# A minibinder against an Enterococcus DUF3788 family protein

The starting design is a 94-residue minibinder whose opening strand and first two helices face a DUF3788 family protein from Enterococcus. The target sequence may represent one domain of that protein.

Starting design: SEEIDIDGDPNALVKFAKFTSRIIKKIAKKIKKSKASPSEIKKLIKNIKITIKIFKLLIDDLNKKGKKELAKEVEKELKELEKILKELEKLLKN

Target: MWDGFFKVSFHFSEKMREELVTLSLSEGTKEKIKTLQANGNQRKHLSVIFDVDHLEQLADIYQLAEFKKQNG

Co-folded model of the target and the binder:
């Protein structure tokens, strides 16, 4: 029985997509961001969701958290 | 499954810290009870260090937002991870 599965989500303006893919992220996370469909009717946003089942995913989460802190 | 919206409200940041700490504590308990390989121990140490960096970002953000009690909750989790980190580093030396 695995333990510790949870989801983490970040919300970014769609305008940030190109900058997000320049971050030091795993290739899988970059591809996810490149192909994400924007949500929202008035102000479109990207919802980057991690299904966290390996601690190694925390490196990508750190990069997105740091980016969010810098760009608000 | 549990979903944590980091951009939601300040309580989500604490929830993230508590959930992540719980996972790390469970893995650390398994390492202490079994003869985990040096590779497994080094892997957990690396991930704890990344987690500590994340928690520091969360604490800074909560303090800037005036949410000092929530920041103290994340700091409590951070201190627990630092204790685990020291224990694991000792295991690698021996």
């Amino acid at each position: 029985m695995w333990d510790g599965f949870f989801k983490v989500s970040f919300h970014f303006s769609e305008k940030m997509r190109e900058e997000l893919v320049t971050l030091s992220l795993s290739e899988g996370t970059k591809e996810k961001i490149k192909t994400l469909q924007a949500n929202g009717n008035q102000r479109k946003h990207l919802s980057v969701i991690f299904d966290v089942d390996h601690l190694e995913q925390l490196a990508d989460i750190y990069q997105l958290a740091e980016f969010k802190k810098q760009n608000g | 499954s549990e979903e944590i919206d980091i951009d939601g409200d300040p309580n989500a940041l604490v929830k993230f810290a508590k959930f992540t700490s719980r996972i790390i504590k469970k893995i650390a308990k398994k390492i202490k009870k079994s003869k985990a390989s040096p590779s497994e121990i080094k892997k957990l140490i690396k991930n704890i260090k990344i987690t500590i960096k994340i928690f520091k970002l969360l604490i800074d953000d909560l303090n800037k937002k005036g949410k000092k009690e929530l920041a103290k909750e994340v700091e409590k989790e951070l201190k627990e991870l630092e204790k685990i980190l020291k224990e694991l580093e000792k295991l690698l030396k021996n």

The binder's strand and adjoining loop run along a target strand, with backbone hydrogen bonds to target K7 and S9. The binder's first helix covers target F6, V8 and L55, and its second follows the target's helical surface from L55 to K69. Nothing here is measured in a lab: structures and outcomes alike are computed.

Each step makes two substitutions in the binder and is compared with the working design, the best one so far.

## 1. E2A and I50G

Strand residue E2 makes a backbone hydrogen bond to target K7, while I50 in the second helix rests against target L58 and A59. With E2A and I50G built in, the target is predicted to find the binder a far looser partner, and the pair is dropped.

The variant cannot be placed reliably. Glycine is the likelier cause, since it removes a hydrophobic contact and tends to destabilize helices, whereas alanine can still make the backbone bond.

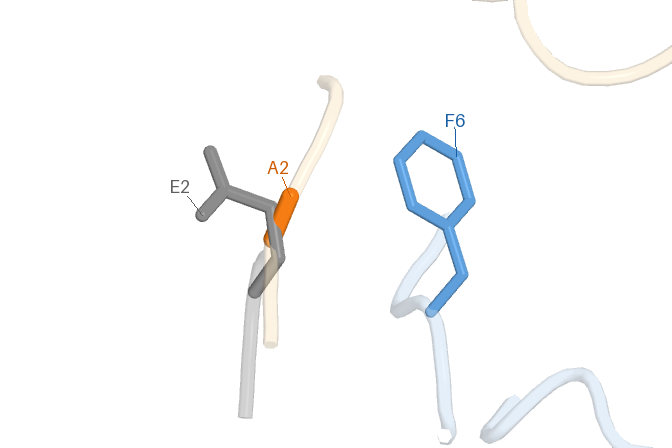
E2A near target F6, with the old side chain gray, the new one orange and target residues blue. Here and below, any dashes link polar atoms that lie close in one sampled model; a bond that most other predictions lack is treated as absent in the text.

## 2. I23R and S39R

I23 in the first helix grazes target F6 and L55, and S39 in the second has no consistent contact. For this variant, we'd expect binding about on par with the working design's, which stays in place.

R23 lies against target W2, and R39 finds no lasting partner. Both positions seem peripheral enough to accommodate a long, charged side chain.

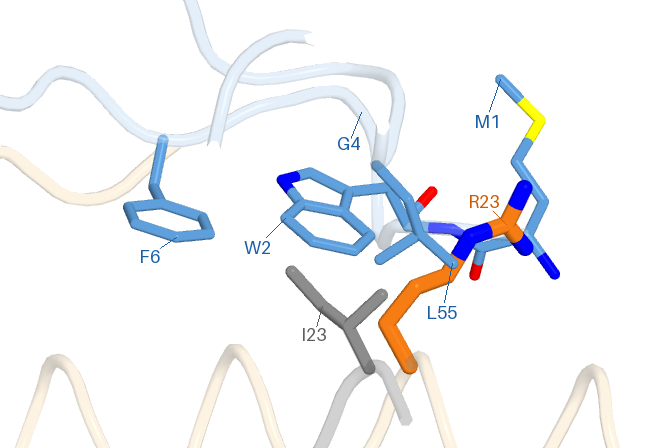
I23R with target M1, W2, G4, F6 and L55.

## 3. E3Q and K26A

Strand residue E3 lies along target K7, while K26 in the first helix makes no regular contact. According to the structural model, E3Q with K26A leaves binding essentially unaffected, so neither is adopted.

Q3 keeps the contact, and A26 just brushes target W2. Glutamine has glutamate's length without its charge, suggesting that the charge matters little here.

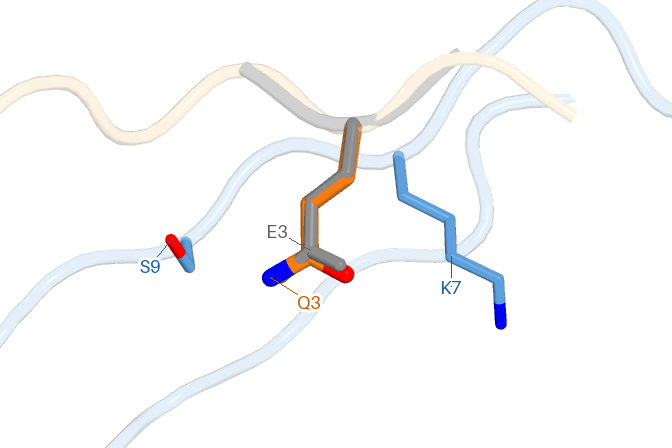
E3Q beside target K7 and S9.

## 4. N47Q and L57Y

In the second helix, N47 touches target L55, and L57 nestles among target Y62, A65, E66 and K69. Introducing N47Q and L57Y makes for a far looser predicted partner, and both are discarded.

No trustworthy arrangement of the complex emerges. Tyrosine may be too bulky for the space leucine fills, although a cost from N47Q cannot be excluded.

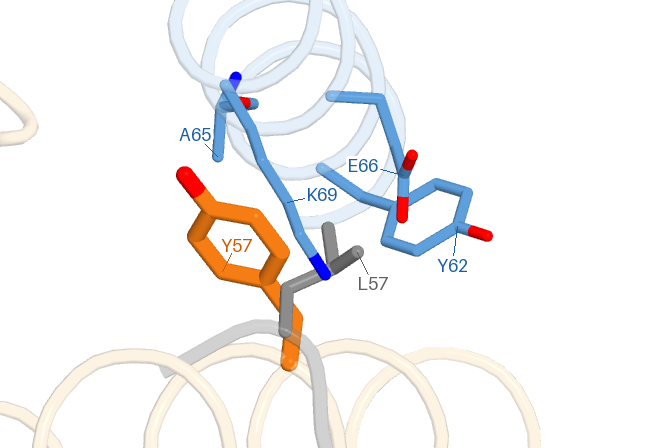
L57Y among target Y62, A65, E66 and K69.

## 5. I6V and L57Q

Loop residue I6 covers target V8 and F10 and bonds through its backbone to target S9. L57 occupies its niche by target Y62 and A65. We'd expect this variant to bind far more weakly than the working design, which is retained.

Its placement is too uncertain to read contacts from. Valine shortens one hydrophobic side chain and glutamine makes another polar, so either could undermine the interface.

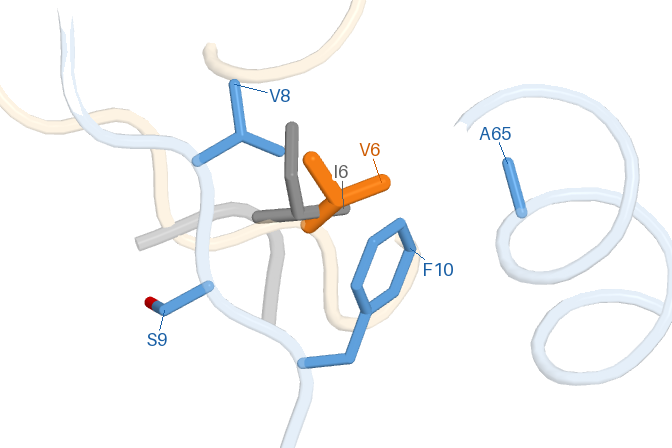
I6V with target V8, S9, F10 and A65.

## 6. E3D and I50L

E3 flanks target K7, and I50 meets target L58 and A59. In the model, E3D with I50L decreases binding, and the pair is set aside.

D3 still touches target K7, and L50 keeps its neighbors while adding target Y62. These contacts do not explain the decline.

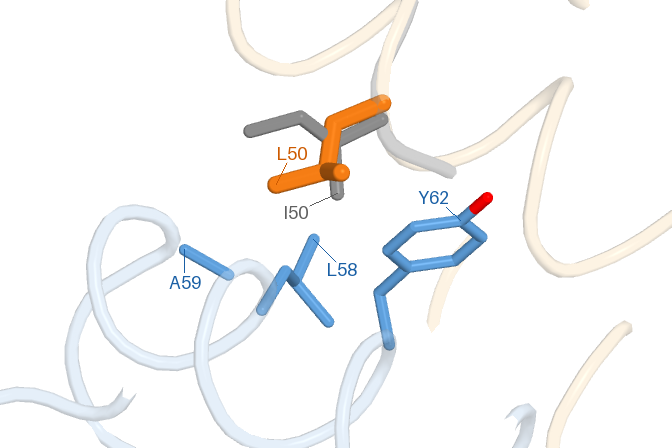
I50L against target L58, A59 and Y62.

## 7. D7L and N47H

Loop residue D7 forms a salt bridge with target K68 and a hydrogen bond to the backbone of target H11. N47 adjoins target L55. Given D7L and N47H, the target is predicted to hold the binder about as tightly as before, so the working design stands.

L7 lies against target A65, K68 and K69, and H47 touches target L55 and E56. Binder E3 gains contact with target S9, while binder D5 loses its hydrogen bond to target H11. New packing may offset the lost polar bonds.

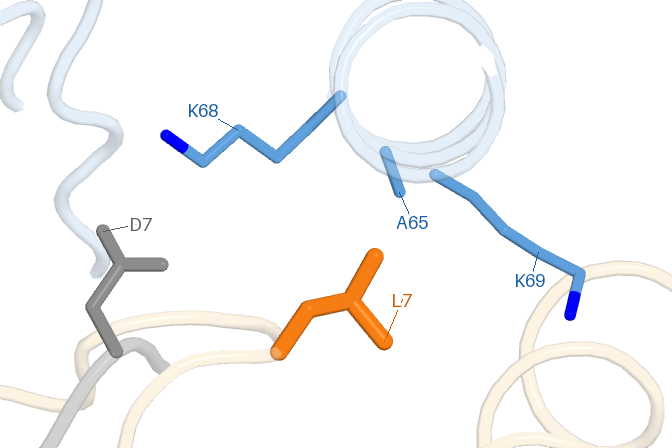
D7L with target A65, K68 and K69, the old binder laid onto the new pose.

## 8. I4Y and I54Y

Strand residue I4 touches target F6 and makes backbone bonds to target K7 and S9. I54 in the second helix sits against target L58 and Y62. Expected binding for this variant is weaker than the working design's, and it is not kept.

Y4 preserves the strand contacts. Y54 leaves target L58, stays by Y62 and hydrogen-bonds to Q63. Binder F16 and T20 gain contacts, but binder I24, I50 and K53 lose theirs with target L55, L58 and Y62, respectively. The tyrosines appear to shift the helices into a poorer fit.

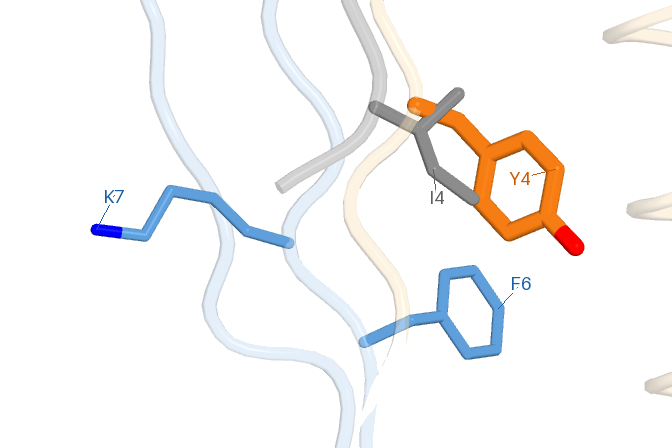
I4Y beside target F6 and K7.

## 9. D7V and I24A

D7 bonds to target H11 and K68, and I24 in the first helix leans on target L55. The model indicates that D7V with I24A sharply decreases binding, so neither goes forward.

It finds no dependable binding position. Since the variant with leucine at binder position 7 holds up, losing aspartate is probably not the whole explanation. Valine may fit poorly, or alanine may leave a gap by target L55.

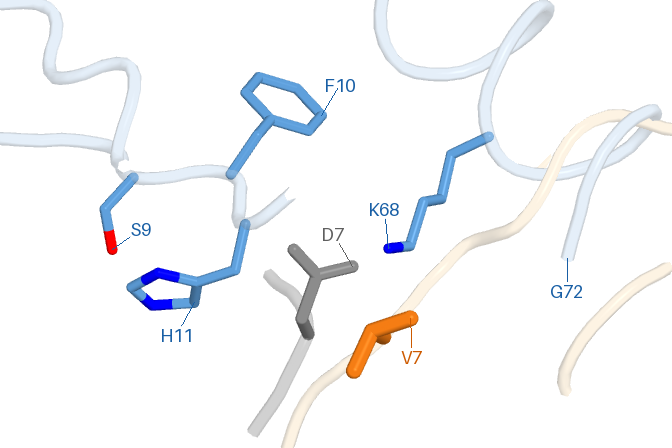
D7V with target S9, F10, H11, K68 and G72, the variant laid onto the earlier design's pose.

## 10. F16A and K53Q

F16 in the first helix covers target F6 and V8, while K53 in the second lies along target Y62. Carrying F16A and K53Q, the binder becomes a much looser predicted partner, and the working design is unchanged.

The complex has no convincing modelled arrangement. Removing the phenyl ring probably hollows out the hydrophobic interface, though K53Q may contribute.

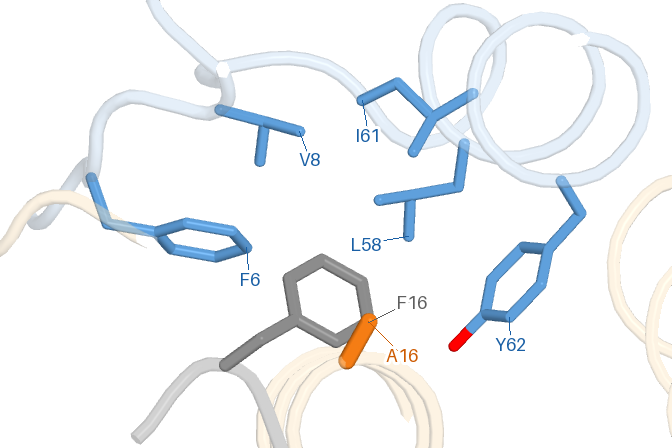
F16A with target F6, V8, L58, I61 and Y62.

## 11. D61L and K64D

Both positions lie late in the second helix, where D61 has no stable contact and K64 sits near the like-charged target K69. For this variant, we'd expect stronger binding, and it becomes the working design.

L61 now rests against target K69, and D64 lightly touches it, although binder D60 loses its salt bridge to that lysine. Relief of repulsion and packing along the lysine's hydrocarbon stem could both help.

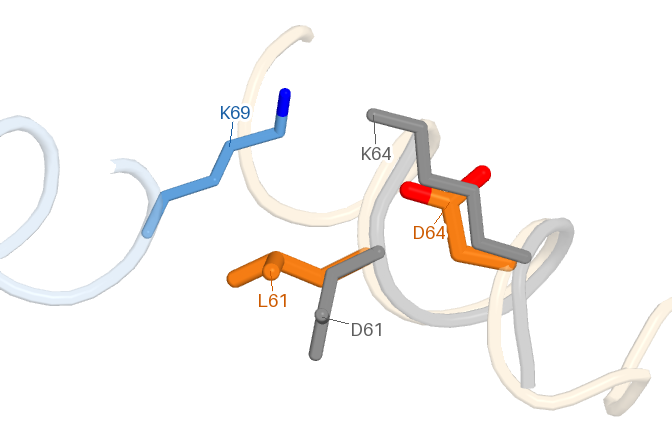
K64D and D61L around target K69.

## 12. I23V and L61Y

In the new working design, I23 contacts target W2 and F6, and L61 contacts target K69. According to the model, I23V with L61Y reduces binding, so both are rejected.

V23 keeps only target W2, and Y61 has no sustained contact. Since the R23 variant also lacks the F6 contact without evident cost, losing the packing on target K69 seems the likelier cause.

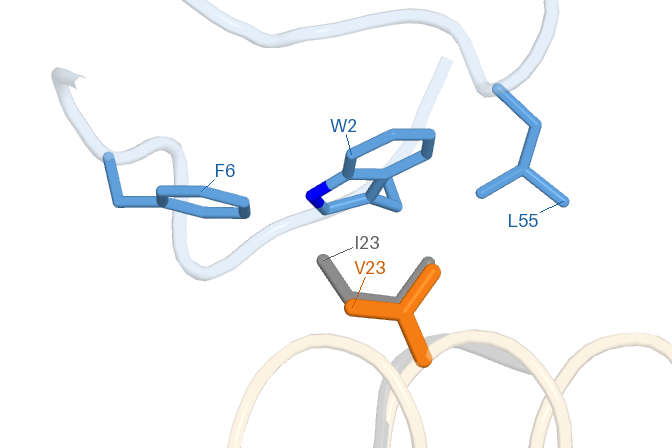
I23V with target W2, F6 and L55.

## 13. E2D and I6M

E2 and I6 make backbone bonds to target K7 and S9, respectively, and I6 also covers target V8 and F10. With E2D and I6M, the target is predicted to find a tighter partner, and both join the working design.

D2 and M6 keep the same partners, so the contacts offer no clear explanation. Flexible methionine may settle better over target V8 and F10, but its effect is not isolated.

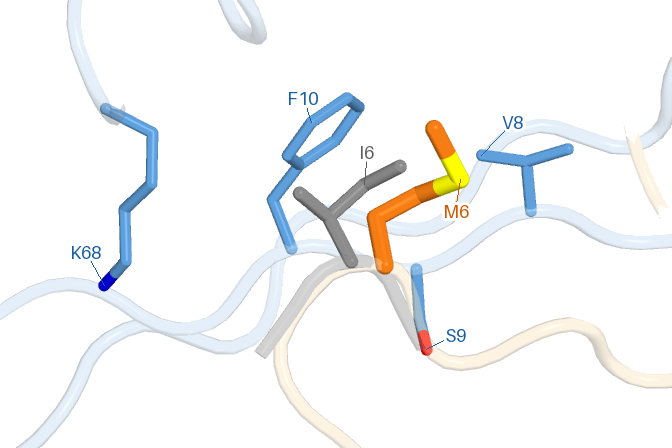
I6M with target V8, S9, F10 and K68.

## 14. M6R and L57W

M6 lies over target V8 and F10, and L57 sits among target Y62, A65, E66 and K69. We'd expect this variant to bind much more weakly than the working design, and it is abandoned.

R6 loses the packing and the backbone bond to target S9, only skimming target K68. W57 retains just target A65. Binder D2 and I4 gain contacts, but binder E3 leaves target S9 and binder D7 leaves target H11. A charge on a hydrophobic patch and an oversized ring plausibly disturb the fit.

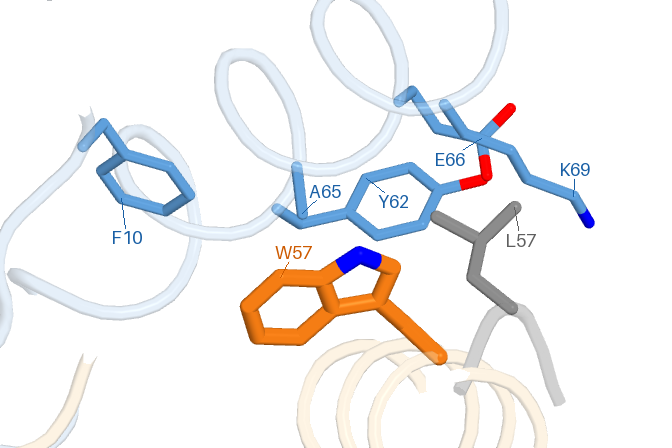
L57W with target F10, Y62, A65, E66 and K69.

## 15. D5N and I54F

Strand residue D5 now only grazes target S9 and H11, while I54 meets target L58 and Y62. In the model, D5N with I54F increases binding, and the working design takes both.

N5 remains marginal. F54 trades target L58 for I61 and A65 while keeping Y62, and binder D7 gains contact with target F10 and another hydrogen bond to H11. The ring probably fills this hydrophobic surface better. The earlier tyrosine variant may have suffered from its hydroxyl or from the accompanying I4Y.

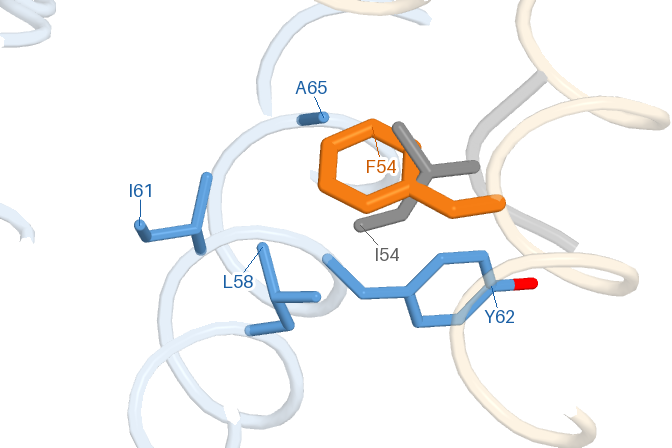
I54F among target L58, I61, Y62 and A65.

## 16. I4V and T51S

I4 touches target F6 within the paired strand, and T51 in the second helix brushes target L58. Once I4V and T51S are introduced, the binder is a looser predicted partner, so neither is kept.

V4 retains the backbone bonds and touches target F6 and V8, while S51 stays marginal. Binder E3 loses a hydrogen bond to target S9, and binder D7 and T20 lose contact with target F10 and L58, respectively. The smaller side chains may let their neighbors slip.

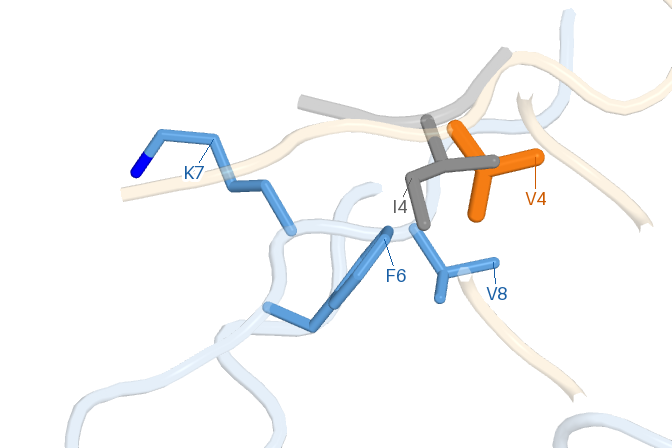
I4V with target F6, K7 and V8.

## 17. E3S and L57I

E3 now touches target K7 and hydrogen-bonds to target S9, while L57 holds its niche beside target Y62, A65, E66 and K69. For this variant, we'd expect weaker binding, and the working design remains.

S3 only skims target F6 and K7, and I57 loses target K69. Binder S1, D2 and I4 gain interactions, but binder D7 loses its contact with target F10 and its hydrogen bonds to H11. Serine's short reach or isoleucine's different branching could be responsible.

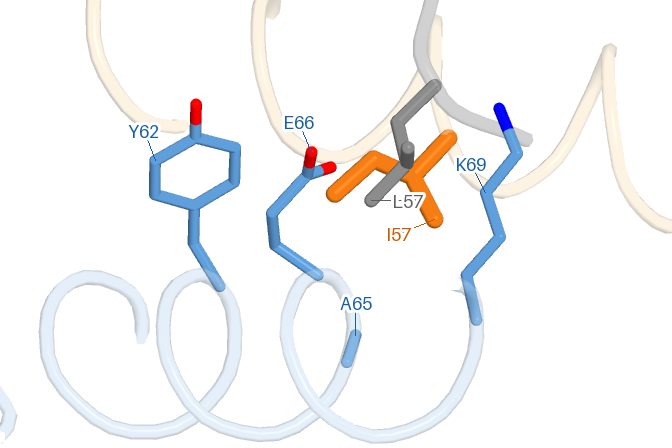
L57I among target Y62, A65, E66 and K69.

## 18. D2P and I4V

D2 and I4 both make backbone bonds to the target strand, and I4 touches target F6. According to the model, D2P with I4V lowers binding, and the pair is left out.

The backbone bonds survive, P2 meets target F6 and V4 adds target V8. Binder S1, N5 and F19 also gain contacts. As in step 16, however, binder E3 loses its bond to target S9 and binder D7 leaves target F10, here also losing a bond to H11. The repeated pattern points toward the shared I4V without proving it.

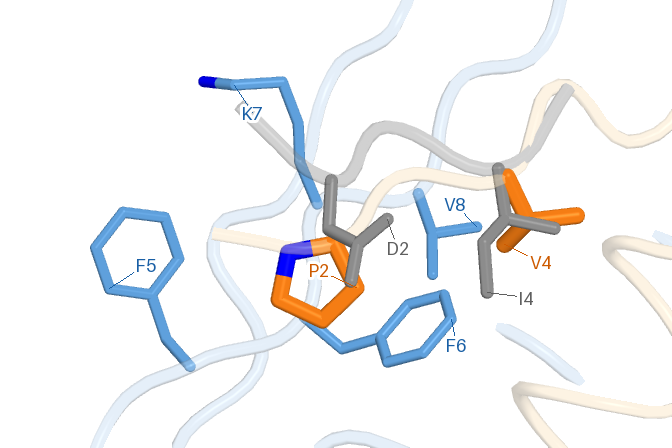
I4V and D2P with target F5, F6, K7 and V8.

## What this target wants from a binder

The best design comes from step 15 and carries E2D, D5N, I6M, I54F, D61L and K64D. Its interface is modelled with confidence, and its predicted binding is far stronger than the starting design's.

Final design: SDEINMDGDPNALVKFAKFTSRIIKKIAKKIKKSKASPSEIKKLIKNIKITIKFFKLLIDLLNDKGKKELAKEVEKELKELEKILKELEKLLKN

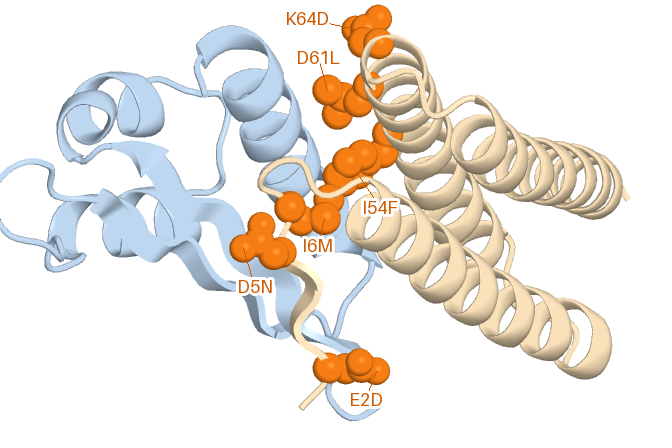
The final complex, with the target pale blue, the binder pale orange and side chains that differ from the start as orange spheres.

Because substitutions come in pairs, preferences at single positions are inferences. The predictions favor a binder strand that pairs with target K7 and S9, with isoleucine at binder position 4 and a long hydrophobic residue such as methionine at 6, over target V8 and F10. Glutamate or glutamine suits binder position 3. Aspartate at 7 bonds to target H11 and K68, although leucine appears tolerable.

On the binder's helices, they favor phenylalanine at 16, covering target F6, V8, L58 and I61, and at 54, against target I61, Y62 and A65. Isoleucines at binder positions 24 and 50 cover target L55, L58 and A59. Leucine suits 57, where every replacement belongs to a variant with weaker predicted binding. Near target K69, the favored combination is leucine at 61 and aspartate at 64.

The predictions argue against shrinking these hydrophobic side chains, putting arginine at binder position 6, placing large rings at 4, 57 or 61, or setting a positive charge beside target K69.